# Substitutions at an antibody interface with ribosomal silencing factor RsfS

The site on bacterial ribosomal silencing factor RsfS poses a problem of mixed chemistry. Its helices and loops place aliphatic side chains among lysines and carboxylates, so a binder must cover nonpolar surface without stranding polar groups away from water. This series compared mutants of an antibody Fv at that site. Nothing was assayed: all structures and effects on binding were model predictions.

Target sequence: MSKTVLKNLDLIAQTIYDKKGFNILALDVRDFSTMTDFYVIAEGNIDRHVKSIAKTIEEVMTLGGDELLHIEGIKAPDWLVMDYGEIIIHLFIPELRERYALEQLWQQAKIVDLHINVKEN

Starting Fv: VH: QVQLVQSGAEVKKPGASVKVSCKASGYNSTSPDINWMRQAPGQGLEWMGWINLNSGETTYADKFQGRVTFTLDTSISTAYMELSRLRSDDTAVYYCARETKLLTWSAFYKWGQGTLVTVSS VL: DVVMTQSPLSLPVTLGQPASISCRSSQSLRITEYLNALHWYLQKPGQSPQLLIYLADLRAWGVPDRFSGSGSGTDFTLKISRVEAEDVGVYYCMQSLQEPFTFGQGTKLEIK

Backbone model:
């Protein structure tokens, strides 16, 4: 695993946390998926919050030149998907996180150990 | 594309005030703050504070508190920095900058072209 | 306030040779194990500053890979593996962990 990918996962997770996103999970799916190497799954309180988190992730990733390949759900951001190739990010409102339960599809995947600073949010 | 265009150079006498404008364009941002810095000739950079373009909330570095005022005109996406009771040591290039800002860090990814303010008798 | 100290303040370098700039903070800039609130800017002659490195070691968009950042906590380094003529200017480190945001004094890089 590249140290760059680990830093990007931590950066994404810290960004989500700083924007008051919660229930942040990263899954290593390299052995189970041809779509991507890693999933990041997290929640925002409401659709406007999910959209705000996604916009901030995009700004942070753009700073380093990481290309957003595809995004779904901008106009209905109760479920928003950001595709960075090696990383796909799923942002949900709580009801949809529970309903779709994507982590159950990847039960065999290893959980990535994220480093998040949890100081005053 | 993100652009910050500042007003032109100014020559002022001690005791006067100066107002520098910073017009923002191309923004689709979740971090609405404009930061102000200055740089005396041949010297380093000094942070003066920021203004939030959405709310008008301001923060001033202690050194400038009481002499600097940040304002905005939301109709034309323009922030202003006014520095009063000018002294010769206020001669500097003044910069506005856009940031990627999170709770835990901020980086200035786009700077205006700078505005030279000369204070002389 | 967090005091940022750069060394050297003047750095004459021969074209094609490496360069190294040190930045030290008066208190830790660590956000997490991998993330530090320390950024590097280059101000080329007659230009506004431009972001080179953010979070100690991540290159900003468009910055050549001959630039690299390292360090954590209170001690940070910017390295240029092979100096080119376009690298001339003043390099500043900046901390953004807490307000007021503070800059190092600057390091003027010149070709000798």
């Amino acid at each position: 695993m590249s140290k760059t990918v680990l830093k990007n996962l931590d950066l994404i997770a810290q960004t989500i946390y700083d924007k008051k996103g919660f229930n942040i999970l990263a899954l290593d799916v390299r052995d189970f998926s041809t779509m991507t190497d890693f999933y990041v799954i997290a929640e925002g309180n409401i659709d406007r919050h999910v959209k705000s988190i996604a916009k901030t992730i995009e700004e942070v990733m753009t700073l380093g030149g990481d290309e957003l390949l595809h995004i779904e759900g901008i106009k209905a951001p109760d479920w928003l998907v950001m595709d960075y190739g090696e990383i796909i990010i799923h942002l949900f409102i709580p009801e949809l996180r529970e309903r779709y339960a994507l982590e159950q599809l990847w039960q065999q995947a290893k959980i990535v150990d994220l480093h998040i600073n949890v100081k005053e949010n | 594309q993100v652009q910050l265009v500042q007003s032109g150079a100014e020559v002022k006498k001690p005791g006067a005030s100066v107002k520098v404008s910073c017009k923002a364009s191309g923004y689709n941002s979740t971090s609405p703050d404009i930061n102000w810095m200055r740089q005396a000739p041949g010297q380093g950079l000094e942070w003066m504070g920021w203004i939030n373009l959405n709310s008008g909330e301001t923060t001033y570095a202690d050194k400038f508190q009481g002499r600097v005022t940040f304002t905005l005109d939301t109709s034309i996406s323009t922030a202003y920095m006014e520095l009063s009771r000018l002294r010769s040591d206020d001669t500097a290039v003044y910069y506005c900058a856009r940031e990627t800002k999170l709770l835990t860090w901020s980086a200035f990814y786009k700077w205006g072209q700078g505005t030279l303010v000369t204070v002389s008798s | 306030d967090v005091v940022m100290t750069q060394s050297p303040l003047s750095l004459p370098v021969t074209l094609g040779q490496p360069a190294s700039i040190s930045c030290r903070s008066s208190q830790s800039l660590r956000i997490t194990e991998y993330l530090n609130a320390l950024h590097w800017y280059l101000q080329k002659p007659g230009q506004s500053p431009q972001l080179l490195i953010y979070l100690a070691d991540l290159r900003a968009w468009g910055v050549p890979d001959r630039f690299s950042g390292s360090g954590s906590g209170t001690d940070f380094t910017l390295k240029i593996s092979r100096v080119e003529a376009e690298d001339v200017g003043v390099y500043y480190c900046m901390q953004s962990l807490q307000e007021p945001f503070t800059f190092g004094q600057g390091t003027k890089l010149e070709i000798k």

Numbering is sequential along each chain, with no antibody scheme applied. Binder residues are marked VH or VL, and unmarked residues belong to the target. Each mutant was made from and compared with the running best, initially the starting Fv.

## 1. VH position 104

Changing VH threonine 104 to leucine, in CDR-H3, gave a large predicted loss. The threonine had hydrogen-bonded to target Asp18, and the mutant could not be placed reliably on RsfS. Leucine may have left that carboxylate facing a side chain with no polar group to offer.

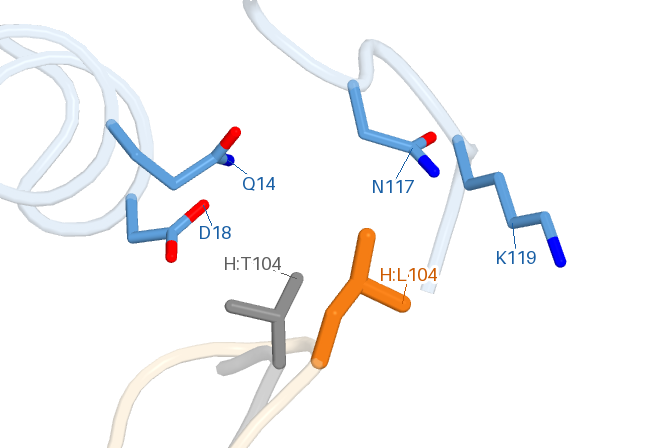
VH threonine 104 to leucine, with the old side chain in gray, the new one in orange, and target Gln14, Asp18, Asn117 and Lys119 in blue. Throughout, dashed lines are the polar contacts of just the one model drawn; a bond that most other predictions lack is treated as absent in the text.

## 2. VH position 30

With VH threonine 30 changed to asparagine, in CDR-H1, predicted binding was stronger, and the mutant became the running best. Threonine had rested against Lys55 and hydrogen-bonded to Glu59 through both side chain and backbone. Asparagine kept only the Lys55 contact, so the contacts did not explain the gain.

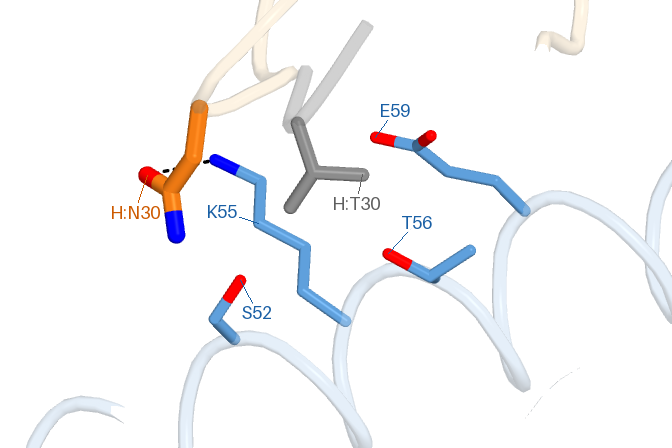
VH threonine 30 to asparagine, with target Ser52, Lys55, Thr56 and Glu59.

## 3. VL positions 32 and 34

Two CDR-L1 substitutions, VL threonine 32 to isoleucine and VL tyrosine 34 to phenylalanine, were expected to reduce affinity greatly. The threonine had lain against His115 and Ile116, while the tyrosine grazed Lys7, Asp10 and His115. No dependable complex emerged for the mutant. Each substitution removed a hydroxyl near polar surface, a possible cost that could not be assigned to either alone.

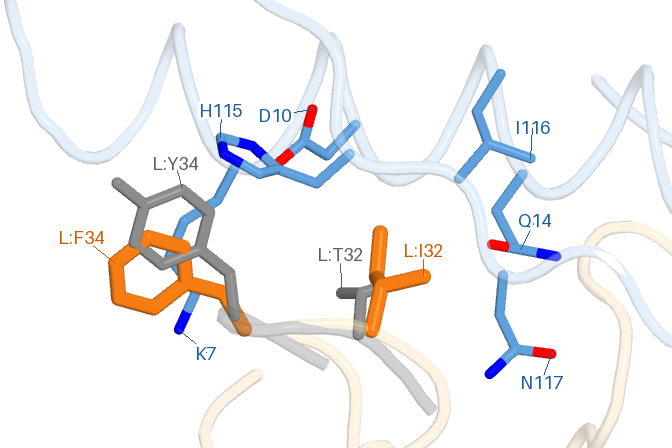
VL threonine 32 to isoleucine and VL tyrosine 34 to phenylalanine, overlaid on the earlier pose with target Lys7, Asp10, His115 and Ile116.

## 4. VL position 54

Predicted binding was much weaker after the framework substitution VL tyrosine 54 to histidine. Tyrosine had covered Leu63 and Gly64 and hydrogen-bonded to the Gly64 backbone. The mutant's placement was uncertain, but the shorter imidazole probably could not supply both the packing and the bond.

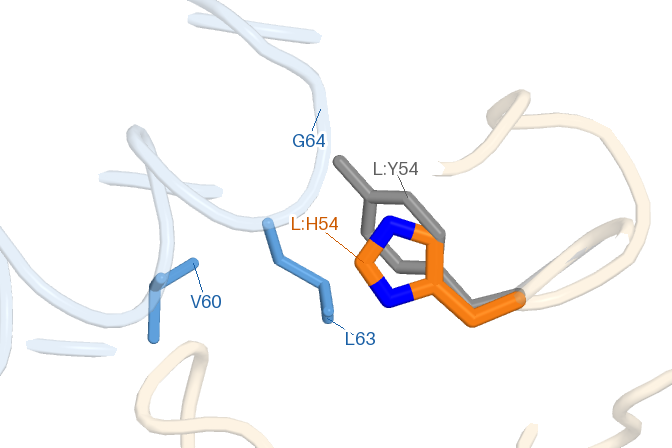
VL tyrosine 54 to histidine, overlaid on the earlier pose with target Val60, Leu63 and Gly64.

## 5. VH positions 29 and 103

Combining VH serine 29 to lysine (CDR-H1) with VH leucine 103 to tyrosine (CDR-H3) reduced predicted binding. Lysine gave up the serine's hydrogen bond to Glu59 and found no lasting partner. Tyrosine kept the leucine's contacts with Asp18 and Lys119, reached Glu120 and bonded to the Asn121 backbone.

VH Asn28 and VH Ser31 gained hydrogen bonds to Glu59, but VH Asn30 lost its packing against Lys55, as did VH Thr104 against Asp18. The new contacts apparently did not repay these losses.

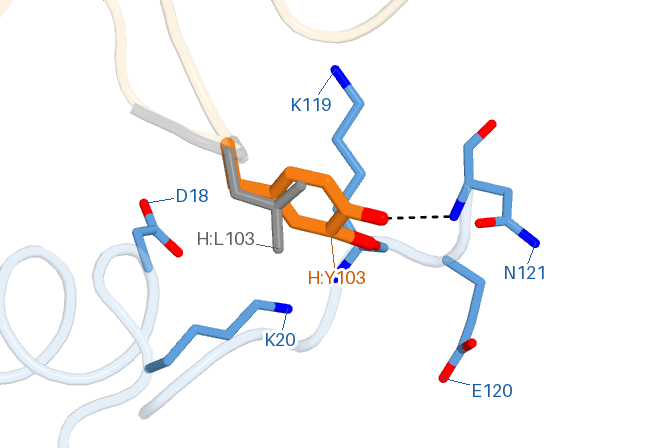
VH leucine 103 to tyrosine, with target Asp18, Lys119, Glu120 and Asn121.

## 6. VH position 30

The substitution VH asparagine 30 to tyrosine was expected to hurt binding. The new residue kept the Lys55 contact, spread onto Thr56 and Glu59, and bonded to Glu59 through its backbone. This wider footprint did not account for the loss, although a small polar residue may simply have fitted the loop better.

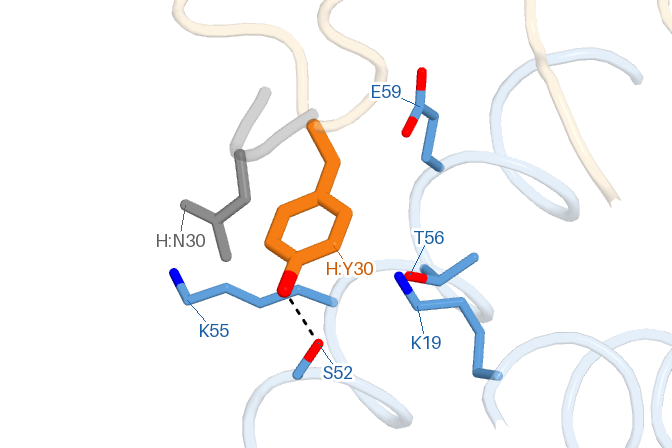
VH asparagine 30 to tyrosine, with the earlier binder overlaid on the new pose beside target Lys55, Thr56 and Glu59.

## 7. VH positions 100 and 104

In CDR-H3, VH threonine 100 to serine and VH threonine 104 to tyrosine together produced a large predicted loss. VH Thr100 had touched Val60, while VH Thr104 had hydrogen-bonded to Asp18 and packed against Asp18 and Lys119. The model found no convincing arrangement for the mutant. Removing a methyl group beside Val60, crowding Asp18 with a large ring, or both could have been responsible.

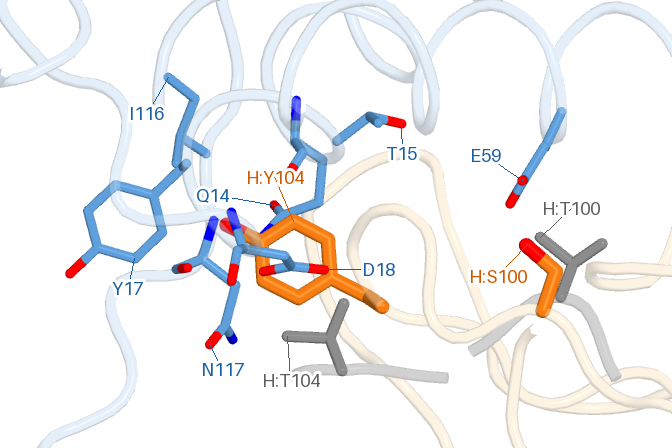
VH threonine 100 to serine and VH threonine 104 to tyrosine, overlaid on the earlier pose with target Gln14, Asp18, Glu59 and Asn117.

## 8. VH position 104 and VL position 61

When VH threonine 104 to histidine was paired with VL tryptophan 61 to asparagine (CDR-L2), predicted binding improved, and both entered the running best. Histidine traded the threonine's Asp18 bonds for packing against Asn117 and a hydrogen bond to the Lys119 backbone. VL Asn61 preserved the tryptophan's main-chain bond to Leu63 and its contact with Gly65.

Elsewhere, VH Thr100 reached Leu63, and VL Leu97 lost a backbone bond to Lys119. The altered contacts suggested histidine as the main contributor, though this mutant did not isolate it.

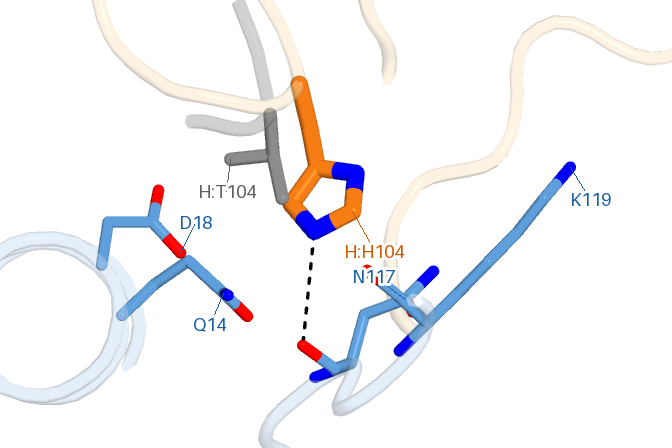
VH threonine 104 to histidine, with target Gln14, Asp18, Asn117 and Lys119.

## 9. VH position 100 and VL position 35

Together, VH threonine 100 to leucine and VL leucine 35 to phenylalanine (CDR-L1) were expected to enhance affinity, and both were carried forward. VH Leu100 added Glu59 to the existing contacts with Val60 and Leu63. VL Phe35 kept Lys7 and Leu11 and exchanged Gln14 for Asp10.

Packing was lost between VH Trp105 and Val60 and between VL Glu33 and His115, as was a backbone bond from VL Leu55 to Lys7. Fuller nonpolar coverage of the helices, by either or both new residues, plausibly outweighed this.

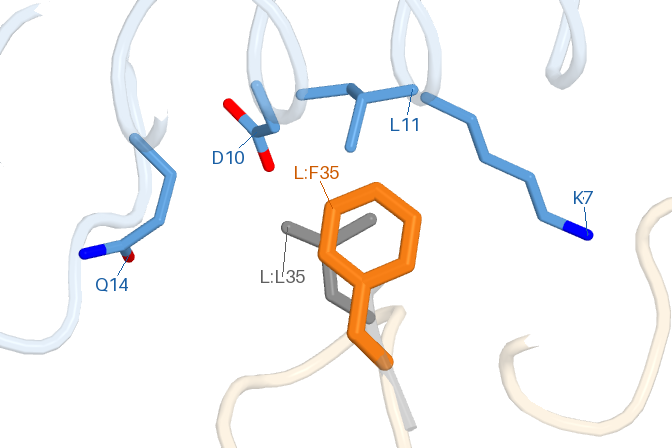
VL leucine 35 to phenylalanine, with target Lys7, Asp10, Leu11 and Gln14.

## 10. VL position 58

Changing VL leucine 58 to arginine, in CDR-L2, weakened predicted binding. Leucine had only brushed Lys7 and Leu11, whereas arginine packed against Leu11, hydrogen-bonded to Asn8 and formed a salt bridge with Asp66. However, VL Glu33 lost its bond to His115 and VL Phe35 lost contact with Lys7. The new ion pair may have come at the expense of the fit of CDR-L1.

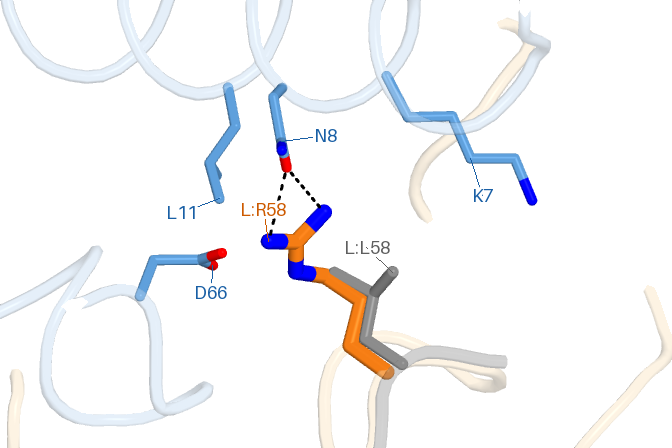
VL leucine 58 to arginine, with target Lys7, Asn8, Leu11 and Asp66.

## 11. VL position 35

The substitution VL phenylalanine 35 to isoleucine sharply reduced predicted binding. Isoleucine retained Asp10 and Leu11 but no longer reached Lys7. VL Leu55 and VL Asp57 gained packing against Leu11 and Lys7, respectively, while VH Tyr27 disengaged from Glu59. A short, β-branched side chain was probably a poor replacement for a broad ring on this helix.

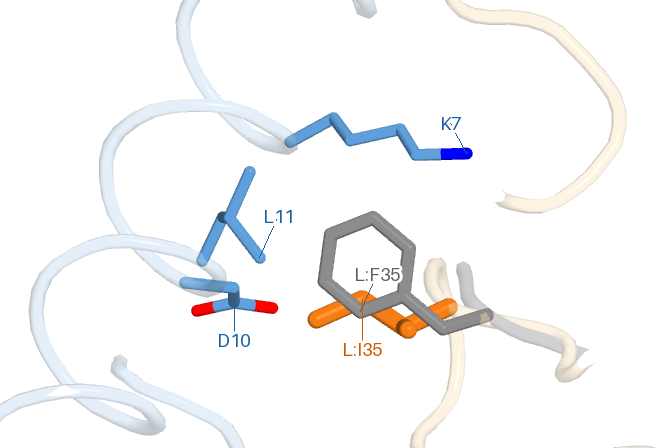
VL phenylalanine 35 to isoleucine, with target Lys7, Asp10 and Leu11.

## 12. VH positions 100 and 109

With VH leucine 100 to asparagine and VH tyrosine 109 to asparagine, both in CDR-H3, predicted binding was far weaker. Both original residues had pressed against Leu63, and the leucine also met Glu59 and Val60. The mutant had no well-defined binding mode. Amides are costly to bury without partners, which likely made the pair unsuitable for this nonpolar patch.

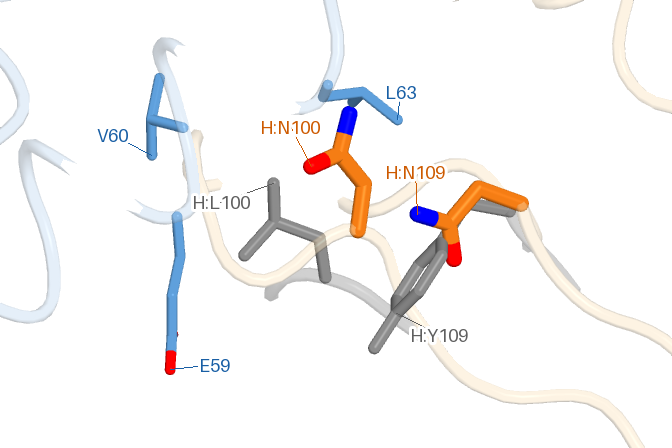
VH leucine 100 to asparagine and VH tyrosine 109 to asparagine, overlaid on the earlier pose with target Glu59, Val60 and Leu63.

## 13. VH positions 27 and 102

Pairing VH tyrosine 27 to asparagine (CDR-H1) with VH leucine 102 to valine (CDR-H3) led to a predicted loss. The tyrosine had packed against and hydrogen-bonded to Glu59, whereas asparagine made no persistent contact. The leucine had rested on Thr15 and Asp18, but valine merely skimmed Asp18, Thr56 and Val60. VH Leu103 also lost its backbone bond to Asp18. Both replacements appeared too short, though their costs were not separated.

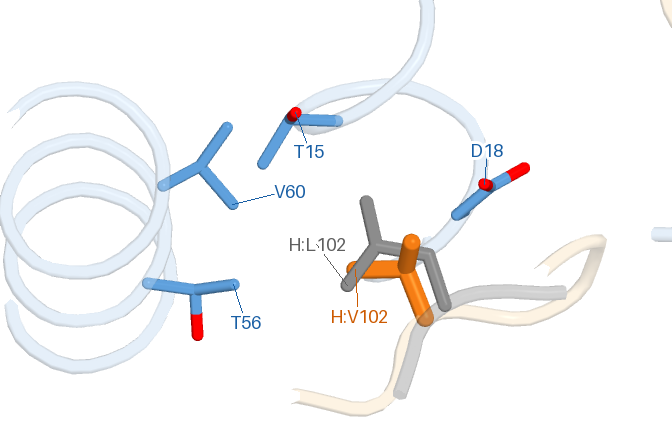
VH leucine 102 to valine, with target Thr15, Asp18, Thr56 and Val60.

## 14. VL positions 34 and 61

The combination of VL tyrosine 34 to leucine and VL asparagine 61 to leucine was expected to reduce affinity. In the running best, the tyrosine spanned Lys3, Leu6, Lys7 and Asp10, of which leucine reached only the last two. VL Leu61 retained the Leu63 and Gly65 contacts, while VH Tyr27 lost its packing against Glu59. The smaller footprint at VL position 34 seemed the likelier cause.

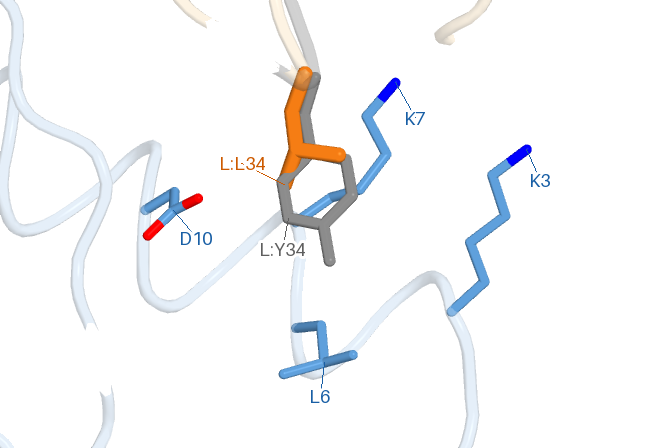
VL tyrosine 34 to leucine, with target Lys3, Leu6, Lys7 and Asp10.

## 15. VL position 61

Reverting VL asparagine 61 to tryptophan left predicted binding essentially unchanged, and the running best kept asparagine. Both residues touched Gly65 and made the same backbone-to-backbone bond with Leu63, which requires no particular side chain. This supported VH His104 as the source of the predicted gain in mutant 8.

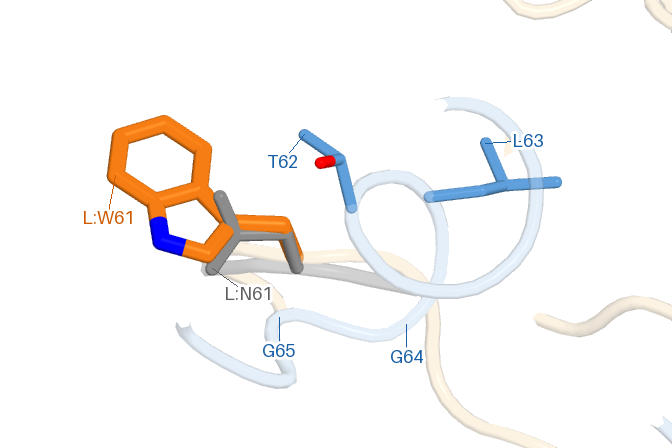
VL asparagine 61 to tryptophan, with target Thr62, Leu63, Gly64 and Gly65.

## 16. VH position 28

Changing VH asparagine 28 to histidine, in CDR-H1, was expected neither to help nor to hurt appreciably, and it was not retained. Asparagine had made glancing contact with Lys55 and Glu59. Histidine bonded to Lys55 through its own backbone, suggesting that neither side chain contributed much.

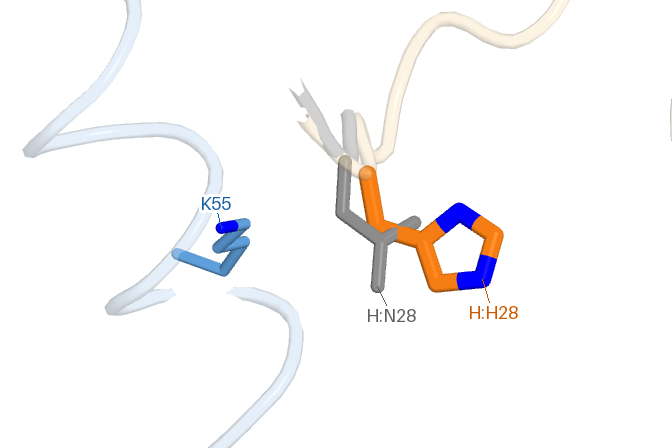
VH asparagine 28 to histidine, with target Lys55.

## 17. VL positions 32 and 34

After VL threonine 32 to histidine and VL tyrosine 34 to alanine, predicted binding was greatly reduced. Histidine kept the Asn117 contact, packed against His115 and hydrogen-bonded to Gln14 and the His115 backbone. Alanine replaced the tyrosine's packing across Lys3, Leu6, Lys7 and Asp10 with a backbone bond to Lys7.

VL Leu58 gained contact with Lys7, but VH Tyr27 released Glu59 and VL Glu33 lost its His115 bond. Removal of the tyrosine ring was a plausible cause, although the histidine could also have disturbed the loop.

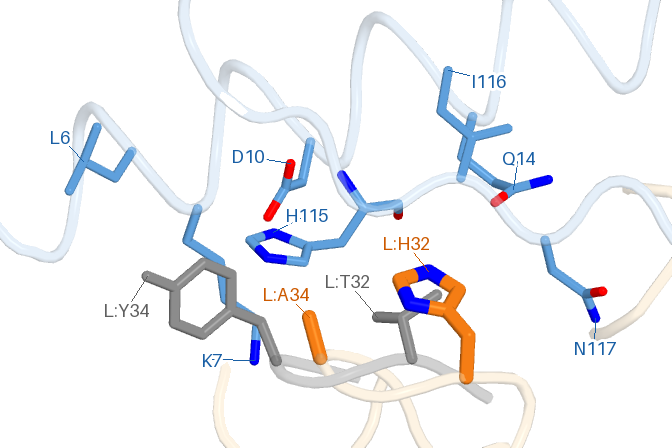
VL threonine 32 to histidine and VL tyrosine 34 to alanine, with target Leu6, Lys7, Asp10, Gln14, His115 and Asn117.

## The final design and the preferences of the site

Mutant 9 was the overall best, with a confidently modelled interface and much stronger predicted binding than the starting Fv. It carried VH Asn30, VH Leu100, VH His104, VL Phe35 and the apparently neutral VL Asn61.

Final Fv: VH: QVQLVQSGAEVKKPGASVKVSCKASGYNSNSPDINWMRQAPGQGLEWMGWINLNSGETTYADKFQGRVTFTLDTSISTAYMELSRLRSDDTAVYYCARELKLLHWSAFYKWGQGTLVTVSS VL: DVVMTQSPLSLPVTLGQPASISCRSSQSLRITEYFNALHWYLQKPGQSPQLLIYLADLRANGVPDRFSGSGSGTDFTLKISRVEAEDVGVYYCMQSLQEPFTFGQGTKLEIK

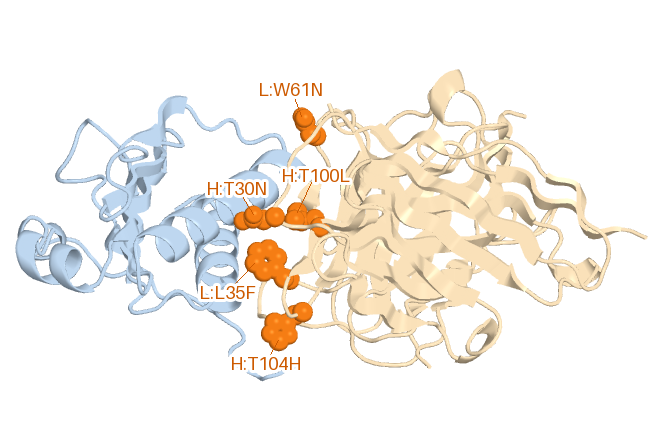
The final complex, with the target in pale blue, the binder in pale orange, and side chains that differ from the start as orange spheres.

The predictions favored substantial nonpolar side chains on two helical patches. Around target Leu63, these were VH Leu100, VH Trp105, VH Tyr109, VL Leu51 and VL Tyr54, the last also bonding to the Gly64 backbone. Along Lys3 to Leu11, they favored the aromatic rings of VL Tyr34 and VL Phe35, beside a salt bridge from VL Asp57 to Lys7.

Around these patches, the favored design offered hydrogen-bonding groups: VH Tyr27 and VH Ser29 toward Glu59, VH Asn30 toward Ser52 and Thr56, VL Glu33 toward His115, and VH His104 toward the backbone of Asn117 and Lys119. VH Leu102 and VH Leu103 lay against Asp18. VH position 28 and VL position 61 tolerated the single substitutions tried.

The predictions argued against leucine at VH position 104, tyrosine at VH position 30, arginine at VL position 58, small polar residues over Leu63, and smaller replacements for the aromatics at VL positions 34, 35 and 54. Added hydrogen bonds or salt bridges did not in themselves bring a predicted gain, particularly when established contacts were lost elsewhere.